The target was RimK from Kiloniella, a protein annotated as modifying the 30S ribosomal protein S6; the sequence used may be just one domain. The site spanned several of its strands and neighboring loops, including a stretch near the end of the chain.

Target sequence: MKTKKRKIIEIGWREYVSLPEFQIEHVKAKIDSGARTSALHAEEITPFDQDGISFVSFLIPFIGCEKGMRCSAKIVDRRPIKNTGGVAEERYIVKTPLILGNEHWPVEVSLTSRQSMRFPLIIGRTAIREKGFLLNPGRSYLSGRPGYISPQPE

The binder was a nanobody of 119 residues, which began as: QVQLQESGGGLVQAGGSLRLSCAASGTIDALTRMGWYRQAPGKQREWVAGIYGLGTLQYADFVKGRFTISRDNAKNTVFLQMNSLKPEDTAVYYCNRRHFLEPPGDSPWGKGTQVTVSS

Co-folded model of the target and the binder:
Amino acid sequence: MKTKKRKIIEIGWREYVSLPEFQIEHVKAKIDSGARTSALHAEEITPFDQDGISFVSFLIPFIGCEKGMRCSAKIVDRRPIKNTGGVAEERYIVKTPLILGNEHWPVEVSLTSRQSMRFPLIIGRTAIREKGFLLNPGRSYLSGRPGYISPQPE
Amino acid sequence: QVQLQESGGGLVQAGGSLRLSCAASGTIDALTRMGWYRQAPGKQREWVAGIYGLGTLQYADFVKGRFTISRDNAKNTVFLQMNSLKPEDTAVYYCNRRHFLEPPGDSPWGKGTQVTVSS
Repeated sequence: MKTKKRKIIEIGWREYVSLPEFQIEHVKAKIDSGARTSALHAEEITPFDQDGISFVSFLIPFIGCEKGMRCSAKIVDRRPIKNTGGVAEERYIVKTPLILGNEHWPVEVSLTSRQSMRFPLIIGRTAIREKGFLLNPGRSYLSGRPGYISPQPE
Repeated sequence: QVQLQESGGGLVQAGGSLRLSCAASGTIDALTRMGWYRQAPGKQREWVAGIYGLGTLQYADFVKGRFTISRDNAKNTVFLQMNSLKPEDTAVYYCNRRHFLEPPGDSPWGKGTQVTVSS
């Protein structure tokens, strides 16, 4: 009788990932089990309302675009989040698909202008546990490149 | 497979407003972008605005706050509210569906809806 084997997906402490709704391709992300919520570096973070729905407008610099990319995403939450130094910052939280290896799923991402550009994207515990990843702190880039993100051809 | 039907175009004077609609058949998932494009006679088709499966919005620079893209999930319909229209906005407006894991050349186009802005 064959036993059904569970798939365990091992990931390194840093991986290349994509955030297709923000047109972020193959960005180096730190996998940080010490952070609850993922964080994305963004600039000019400005809330607004449209049709009774709260949005945040933000600029994503240094991501494959001549002038950076301005996006507006729904605010799903706003909460204080501590940085590495322990100082809390009020951040807007958005929800967006993350692609890592052959996996894709919606994740919550906080927006901050204080993120190190060495790792403009930090992937936190809530994103990691959604897919049952096993983090290997001694390895890097185990998941390879994410799938192709189709740019606008026009 | 996926069918797109644009509507809401027409003739309007400069400064006026129009609301375009795009009804889409099929499933729209989190990896899907719905977008508006336009093409004036003798010009290349240009992107206007986009809305993604989880509601992220993007606009071309020339929109400058005049247009607003939105979606009715219950009816699988995407809208483009166009305010402060200018004669240079005259074009055929097209709705398009893209999936980020699919090659861009395979995305279907609708038939378009004519927008004419008189001075």

Every structure and binding outcome here was computed, and none was measured. Residues are numbered sequentially along each chain, without an antibody numbering scheme, and all mutations were in the binder. Each design was built on the best so far, called the baseline.

The first design changed L to I at position 54 in CDR2 and P to W at position 103 in CDR3. Due to these mutations, the predicted interaction was badly undermined. L54 had rested against target E21, K95, T96 and P97, while P103 had no steady contact. The variant could not be placed with confidence, and neither mutation could be blamed alone.

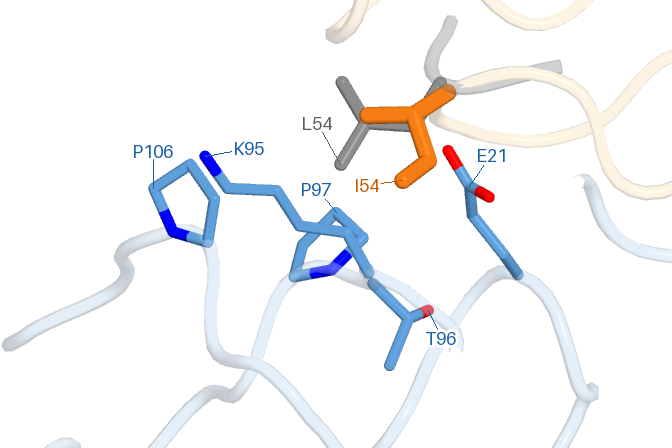
L to I at position 54, overlaid on the earlier pose, with the old side chain gray, the new one orange and target E21, K95, T96, P97 and P106 blue. Each close-up shows one of several predicted models, with close polar atoms joined by dashes; the text goes by what most predictions agree on, which may be fewer bonds.

Following T to S at position 56 in CDR2, the modeled complex was less stable. Serine kept the hydrogen bond to target E21 but lost the packing against target F22, and binder F100 lost target I149. Threonine's extra methyl group probably supplied useful nonpolar contact.

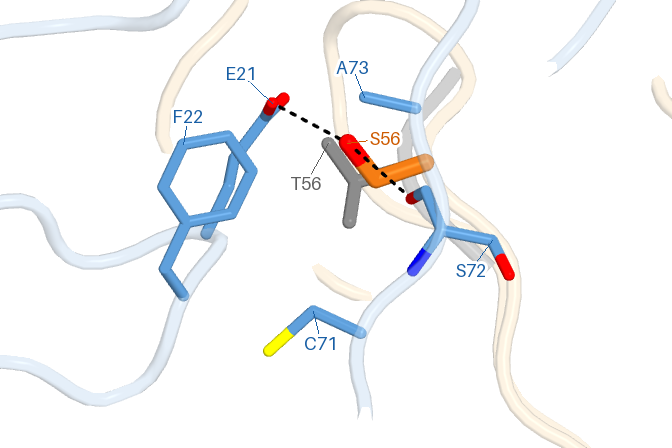
T to S at position 56, beside target E21 and F22.

Predicted affinity following L to G at position 101 in CDR3 turned out much lower. The leucine had only grazed target I99 and Y148, yet no reliable pose emerged without it. Such light contacts hardly explained the loss; glycine may have made the loop too flexible.

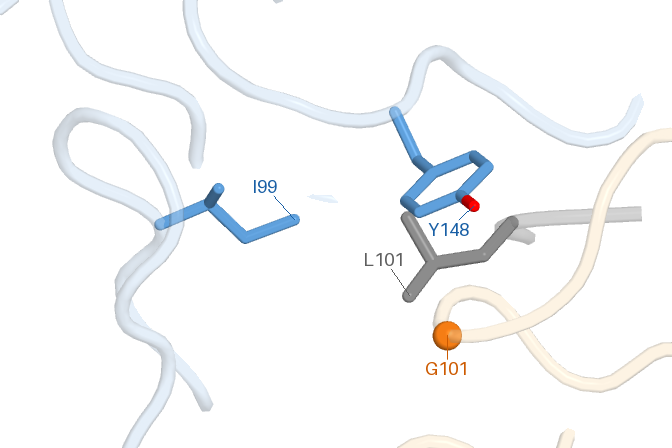
L to G at position 101, near target I99 and Y148.

According to the prediction, the design with R to M at position 33 in CDR1 bound better than the baseline. Arginine had packed against target Q152 and hydrogen-bonded to it, whereas methionine only brushed it, and binder L54 stopped packing on target E21. These losses did not explain the gain, though shedding a charge that is costly to strip of water might. This design became the baseline.

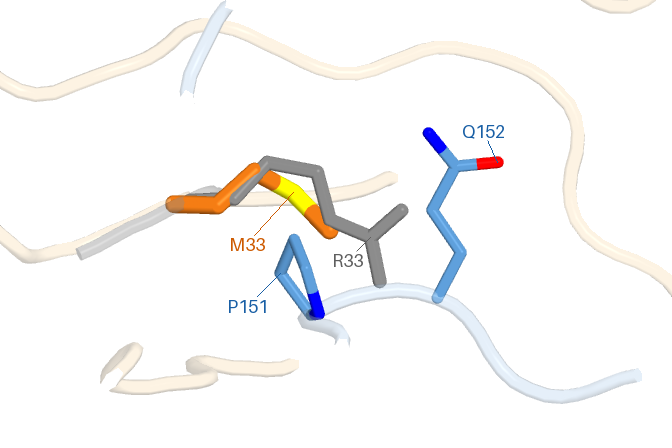
R to M at position 33, beside target P151 and Q152.

Due to L to I at position 31 in CDR1, the modeled interaction was severely weakened. Both side chains lay against target P97 and H104, so the contacts offered no explanation. Isoleucine branches closer to the backbone, at the beta carbon, and that shape may have suited the loop poorly.

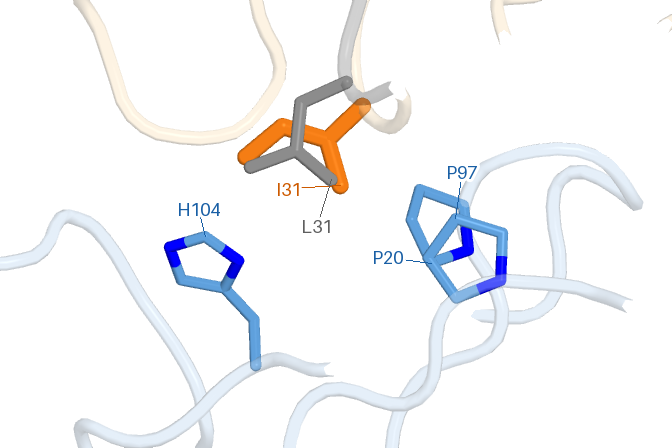
L to I at position 31, with target P20, P97 and H104.

Following L to M at position 54 and G to D at position 55, both in CDR2, the complex was predicted to be far less stable. L54 had lain across target K95, T96, P97 and P106, and G55 had skimmed target F55, S72 and K74. The new pose was uncertain. Aspartate may have been crowded, or methionine may have fitted less snugly.

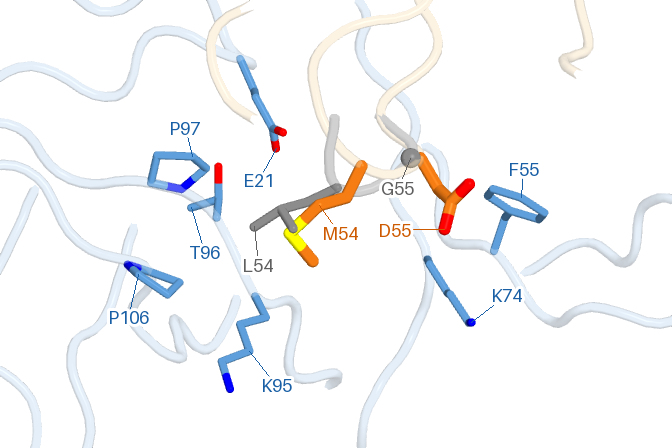
L to M at position 54 and G to D at position 55, among target F55, K74, K95, T96 and P97.

Computed affinity following L to V at position 31 came out lower. The shorter valine lost target P97 and scarcely reached target H104. With the isoleucine result, this suggested that the position needed both leucine's reach and its unbranched beta carbon.

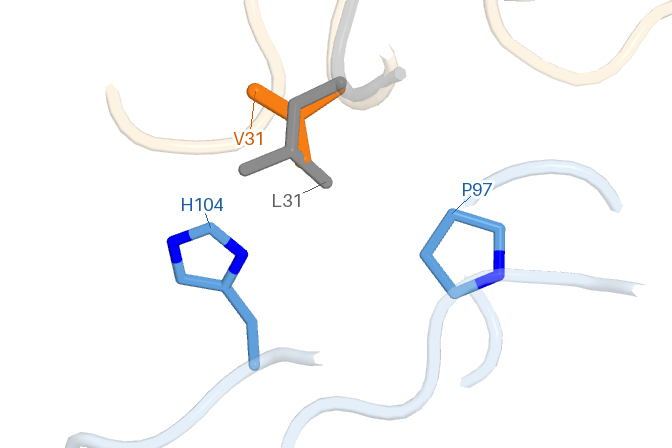
L to V at position 31, beside target P97 and H104.

The design with L to A at position 57 in CDR2 was predicted to bind far worse than the baseline. Leucine had leaned on target F55 while its backbone hydrogen-bonded to that of target S72. The alanine variant had no dependable pose. Alanine can make the same backbone bond, so the missing hydrophobic bulk was the likelier cause.

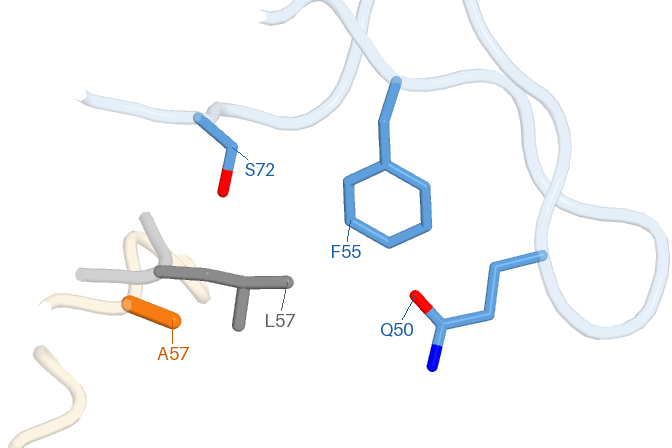
L to A at position 57, with target Q50, F55 and S72.

With E to L at position 102 in CDR3, the predicted interaction was essentially undisturbed. Glutamate had no lasting partner, and leucine only brushed target Y148, as might be expected at the rim of an interface. The mutation was not kept.

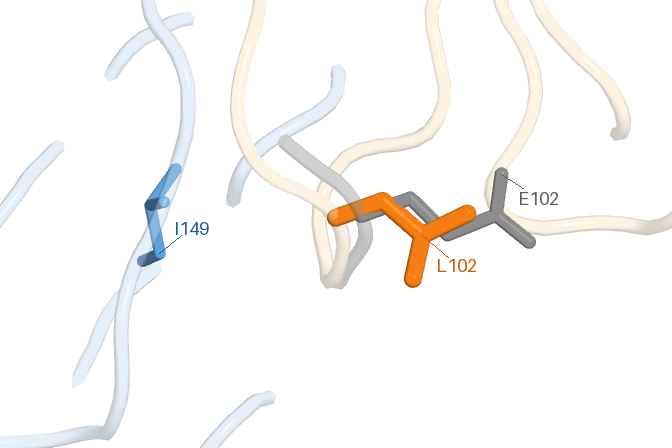
E to L at position 102, near target I149.

Following A to G at position 30 in CDR1 and L to P at position 54, the modeled complex was much less stable. A30 had lightly touched target E21 and P97, while L54 had combined its packing with a backbone hydrogen bond to target E21. No trustworthy pose remained. Proline restricts the backbone and lacks an amide hydrogen, and glycine adds flexibility, so either could have disturbed its loop.

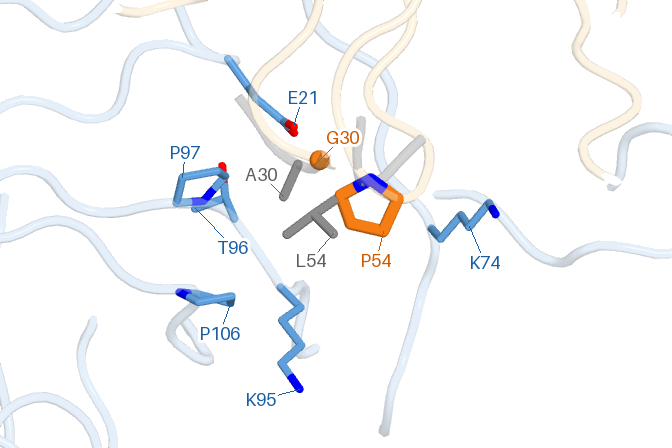
A to G at position 30 and L to P at position 54, overlaid on the earlier pose near target E21, T96 and P97.

Predicted affinity after T to V at position 56 and E to R at position 102 turned out far lower. Valine packed against target E21, F22 and A73 but had no hydroxyl to bond with the glutamate. Binder G53 also lost its backbone bond to that residue, and binder L54 traded packing on target K95 for E21. R102 found no steady partner. The lost hydrogen bonds seemed the likelier cause, although the charge reversal was not tested separately.

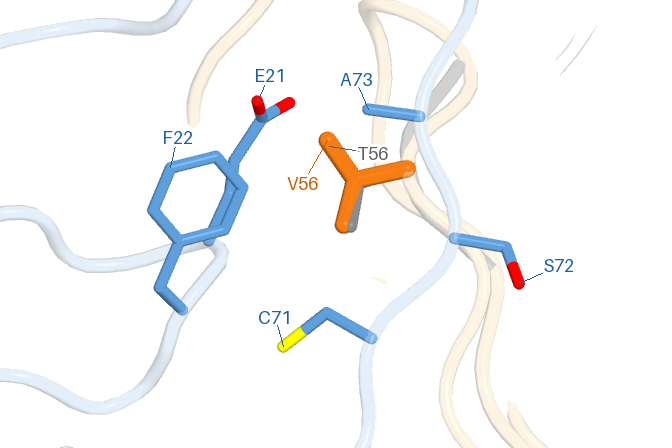
T to V at position 56, among target E21, F22 and A73.

According to the prediction, the design with Y to R at position 52 and G to W at position 53 bound far worse than the baseline. In CDR2, Y52 had packed against target E21 and hydrogen-bonded to target Q23 and Q152, while the G53 backbone bonded to target E21. The variant's placement was unreliable. There may have been no room for tryptophan, but arginine could also have contributed.

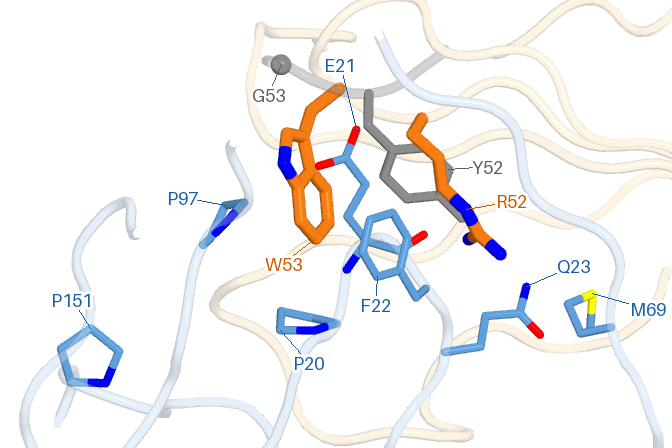
Y to R at position 52 and G to W at position 53, near target E21, F22 and Q23.

Due to A to F at position 30, the predicted interaction was reinforced. Where alanine had hardly reached the surface, phenylalanine settled against target P97, W105 and P106. These rings offer a largely nonpolar patch, and covering it plausibly produced the gain. F30 joined M33 in the baseline.

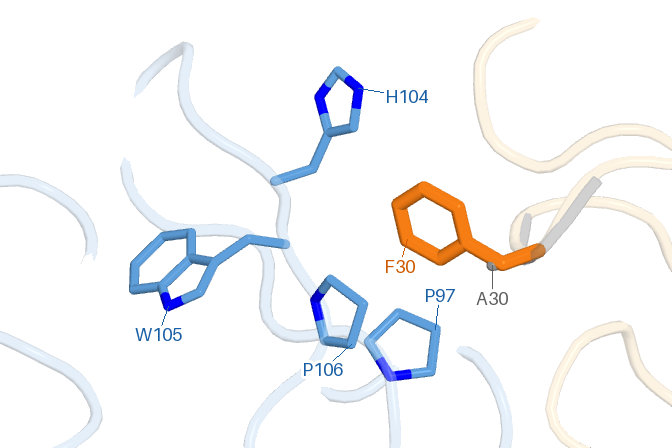
A to F at position 30, with target P97, H104, W105 and P106.

Following T to P at position 56 and F to Y at position 100 in CDR3, the computed complex was far less stable. T56 had hydrogen-bonded to target E21, and F100 had contacted target P20, E21 and P151, with a backbone bond to target I149. No pose was convincing afterward. One mutation removed a bonding hydroxyl and the other added a hydroxyl to a packed ring, and their effects could not be separated.

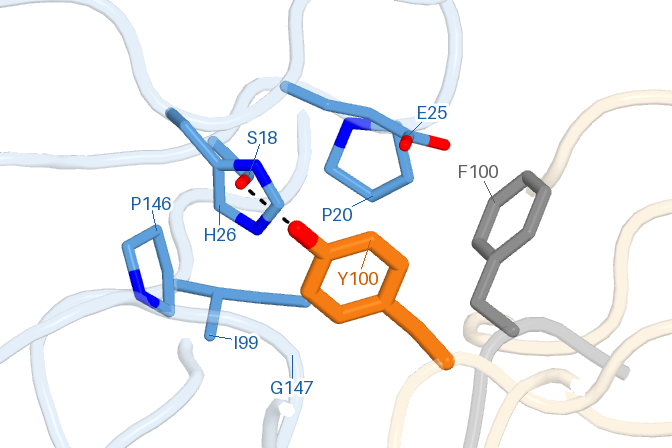
F to Y at position 100, with target S18, P20 and I99 among its surroundings.

Predicted affinity following F to M at position 30 and Y to A at position 52 turned out higher. Methionine kept the phenylalanine's partners and added target H104, alanine still met target E21, and binder T56 gained target C71. Meanwhile, binder L54, F100 and L101 lost packing on target P106, P151 and H104, respectively. A flexible chain at 30 or less bulk at 52 may have let the loops settle better. Both mutations entered the baseline, with neither isolated as the cause.

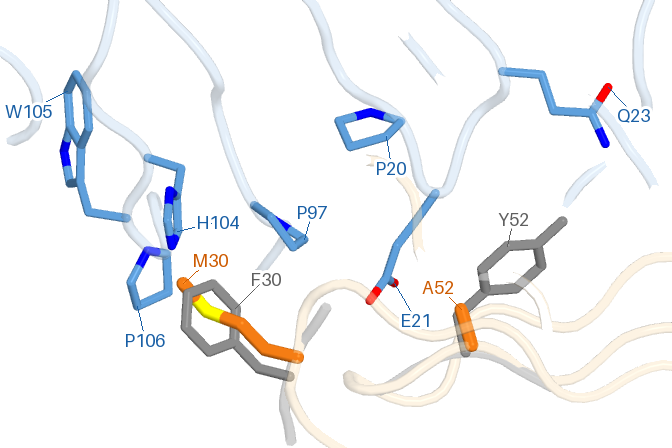
F to M at position 30 and Y to A at position 52, with target E21, P97, H104, W105 and P106.

The design with F to L at position 100 was expected to bind worse than the baseline. Leucine kept target P20 but exchanged target E21 for P151. Being hydrophobic was apparently not enough, and the broad, flat ring may have matched this surface better.

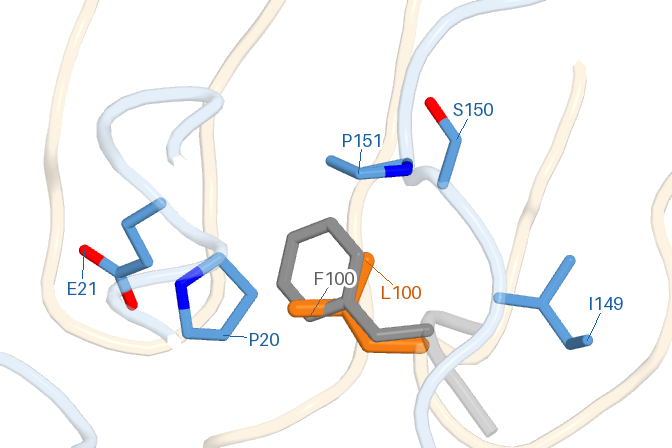
F to L at position 100, beside target P20, E21 and P151.

Due to T to S at position 56, now made on the newer baseline, the modeled interaction was weakened. Serine retained the hydrogen bond to target E21 but packed only against target A73, giving up packing on target E21, F22 and C71. New contacts from binder I69 to target Q50 and binder P104 to target Y148 evidently did not compensate. Again, the methyl group seemed to matter.

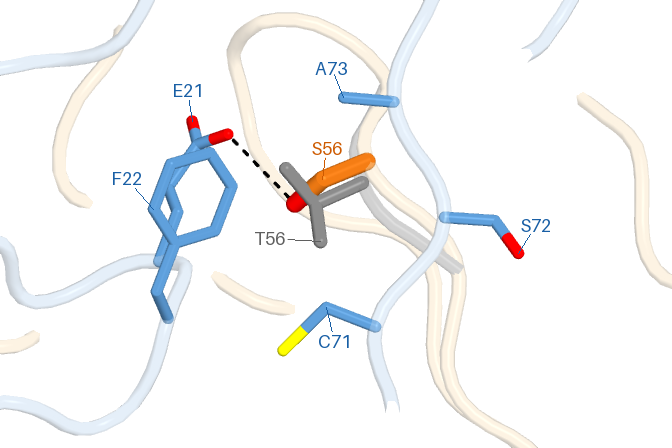
T to S at position 56, among target E21, F22, C71 and A73.

The best design overall carried A to M at position 30, R to M at position 33 and Y to A at position 52. It was predicted to bind far better than the starting nanobody, with a confidently modeled interface.

Final sequence: QVQLQESGGGLVQAGGSLRLSCAASGTIDMLTMMGWYRQAPGKQREWVAGIAGLGTLQYADFVKGRFTISRDNAKNTVFLQMNSLKPEDTAVYYCNRRHFLEPPGDSPWGKGTQVTVSS

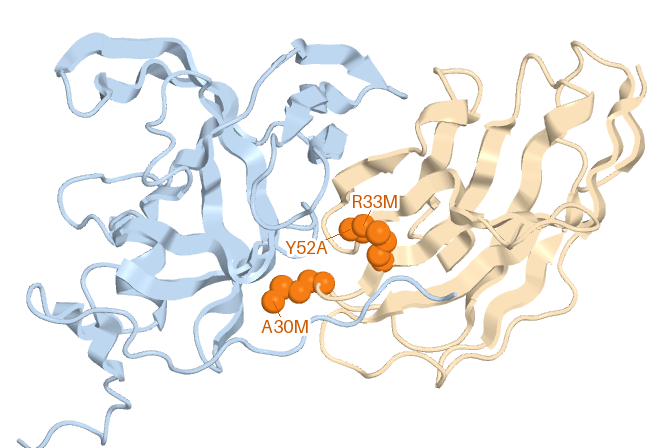
The whole final complex, with the target pale blue, the binder pale orange and the side chains that differ from the start as orange spheres.

Taken together, the predictions favored a binder whose CDR2 surrounded target E21, with backbone hydrogen bonds from G53 and L54 and a threonine at 56 supplying both hydroxyl and methyl. Alongside these, binder L54 covered target T96 and P97, binder L57 met target F55 and S72, and binder Q58 bonded to target E21 and Q23. They also favored a large hydrophobic residue at 30 and leucine at 31 on the patch around target P97, methionine over arginine at 33, and phenylalanine at 100 against target P20. Alanine at 52 was favored in company with methionine at 30.

The predictions argued against beta-branched residues at 31, serine at 56, alanine at 57, leucine at 100 and glycine at 101. Less certainly, because these mutations came in pairs, they also argued against replacing L54, enlarging the glycines at 53 and 55, or removing the hydroxyl at 56.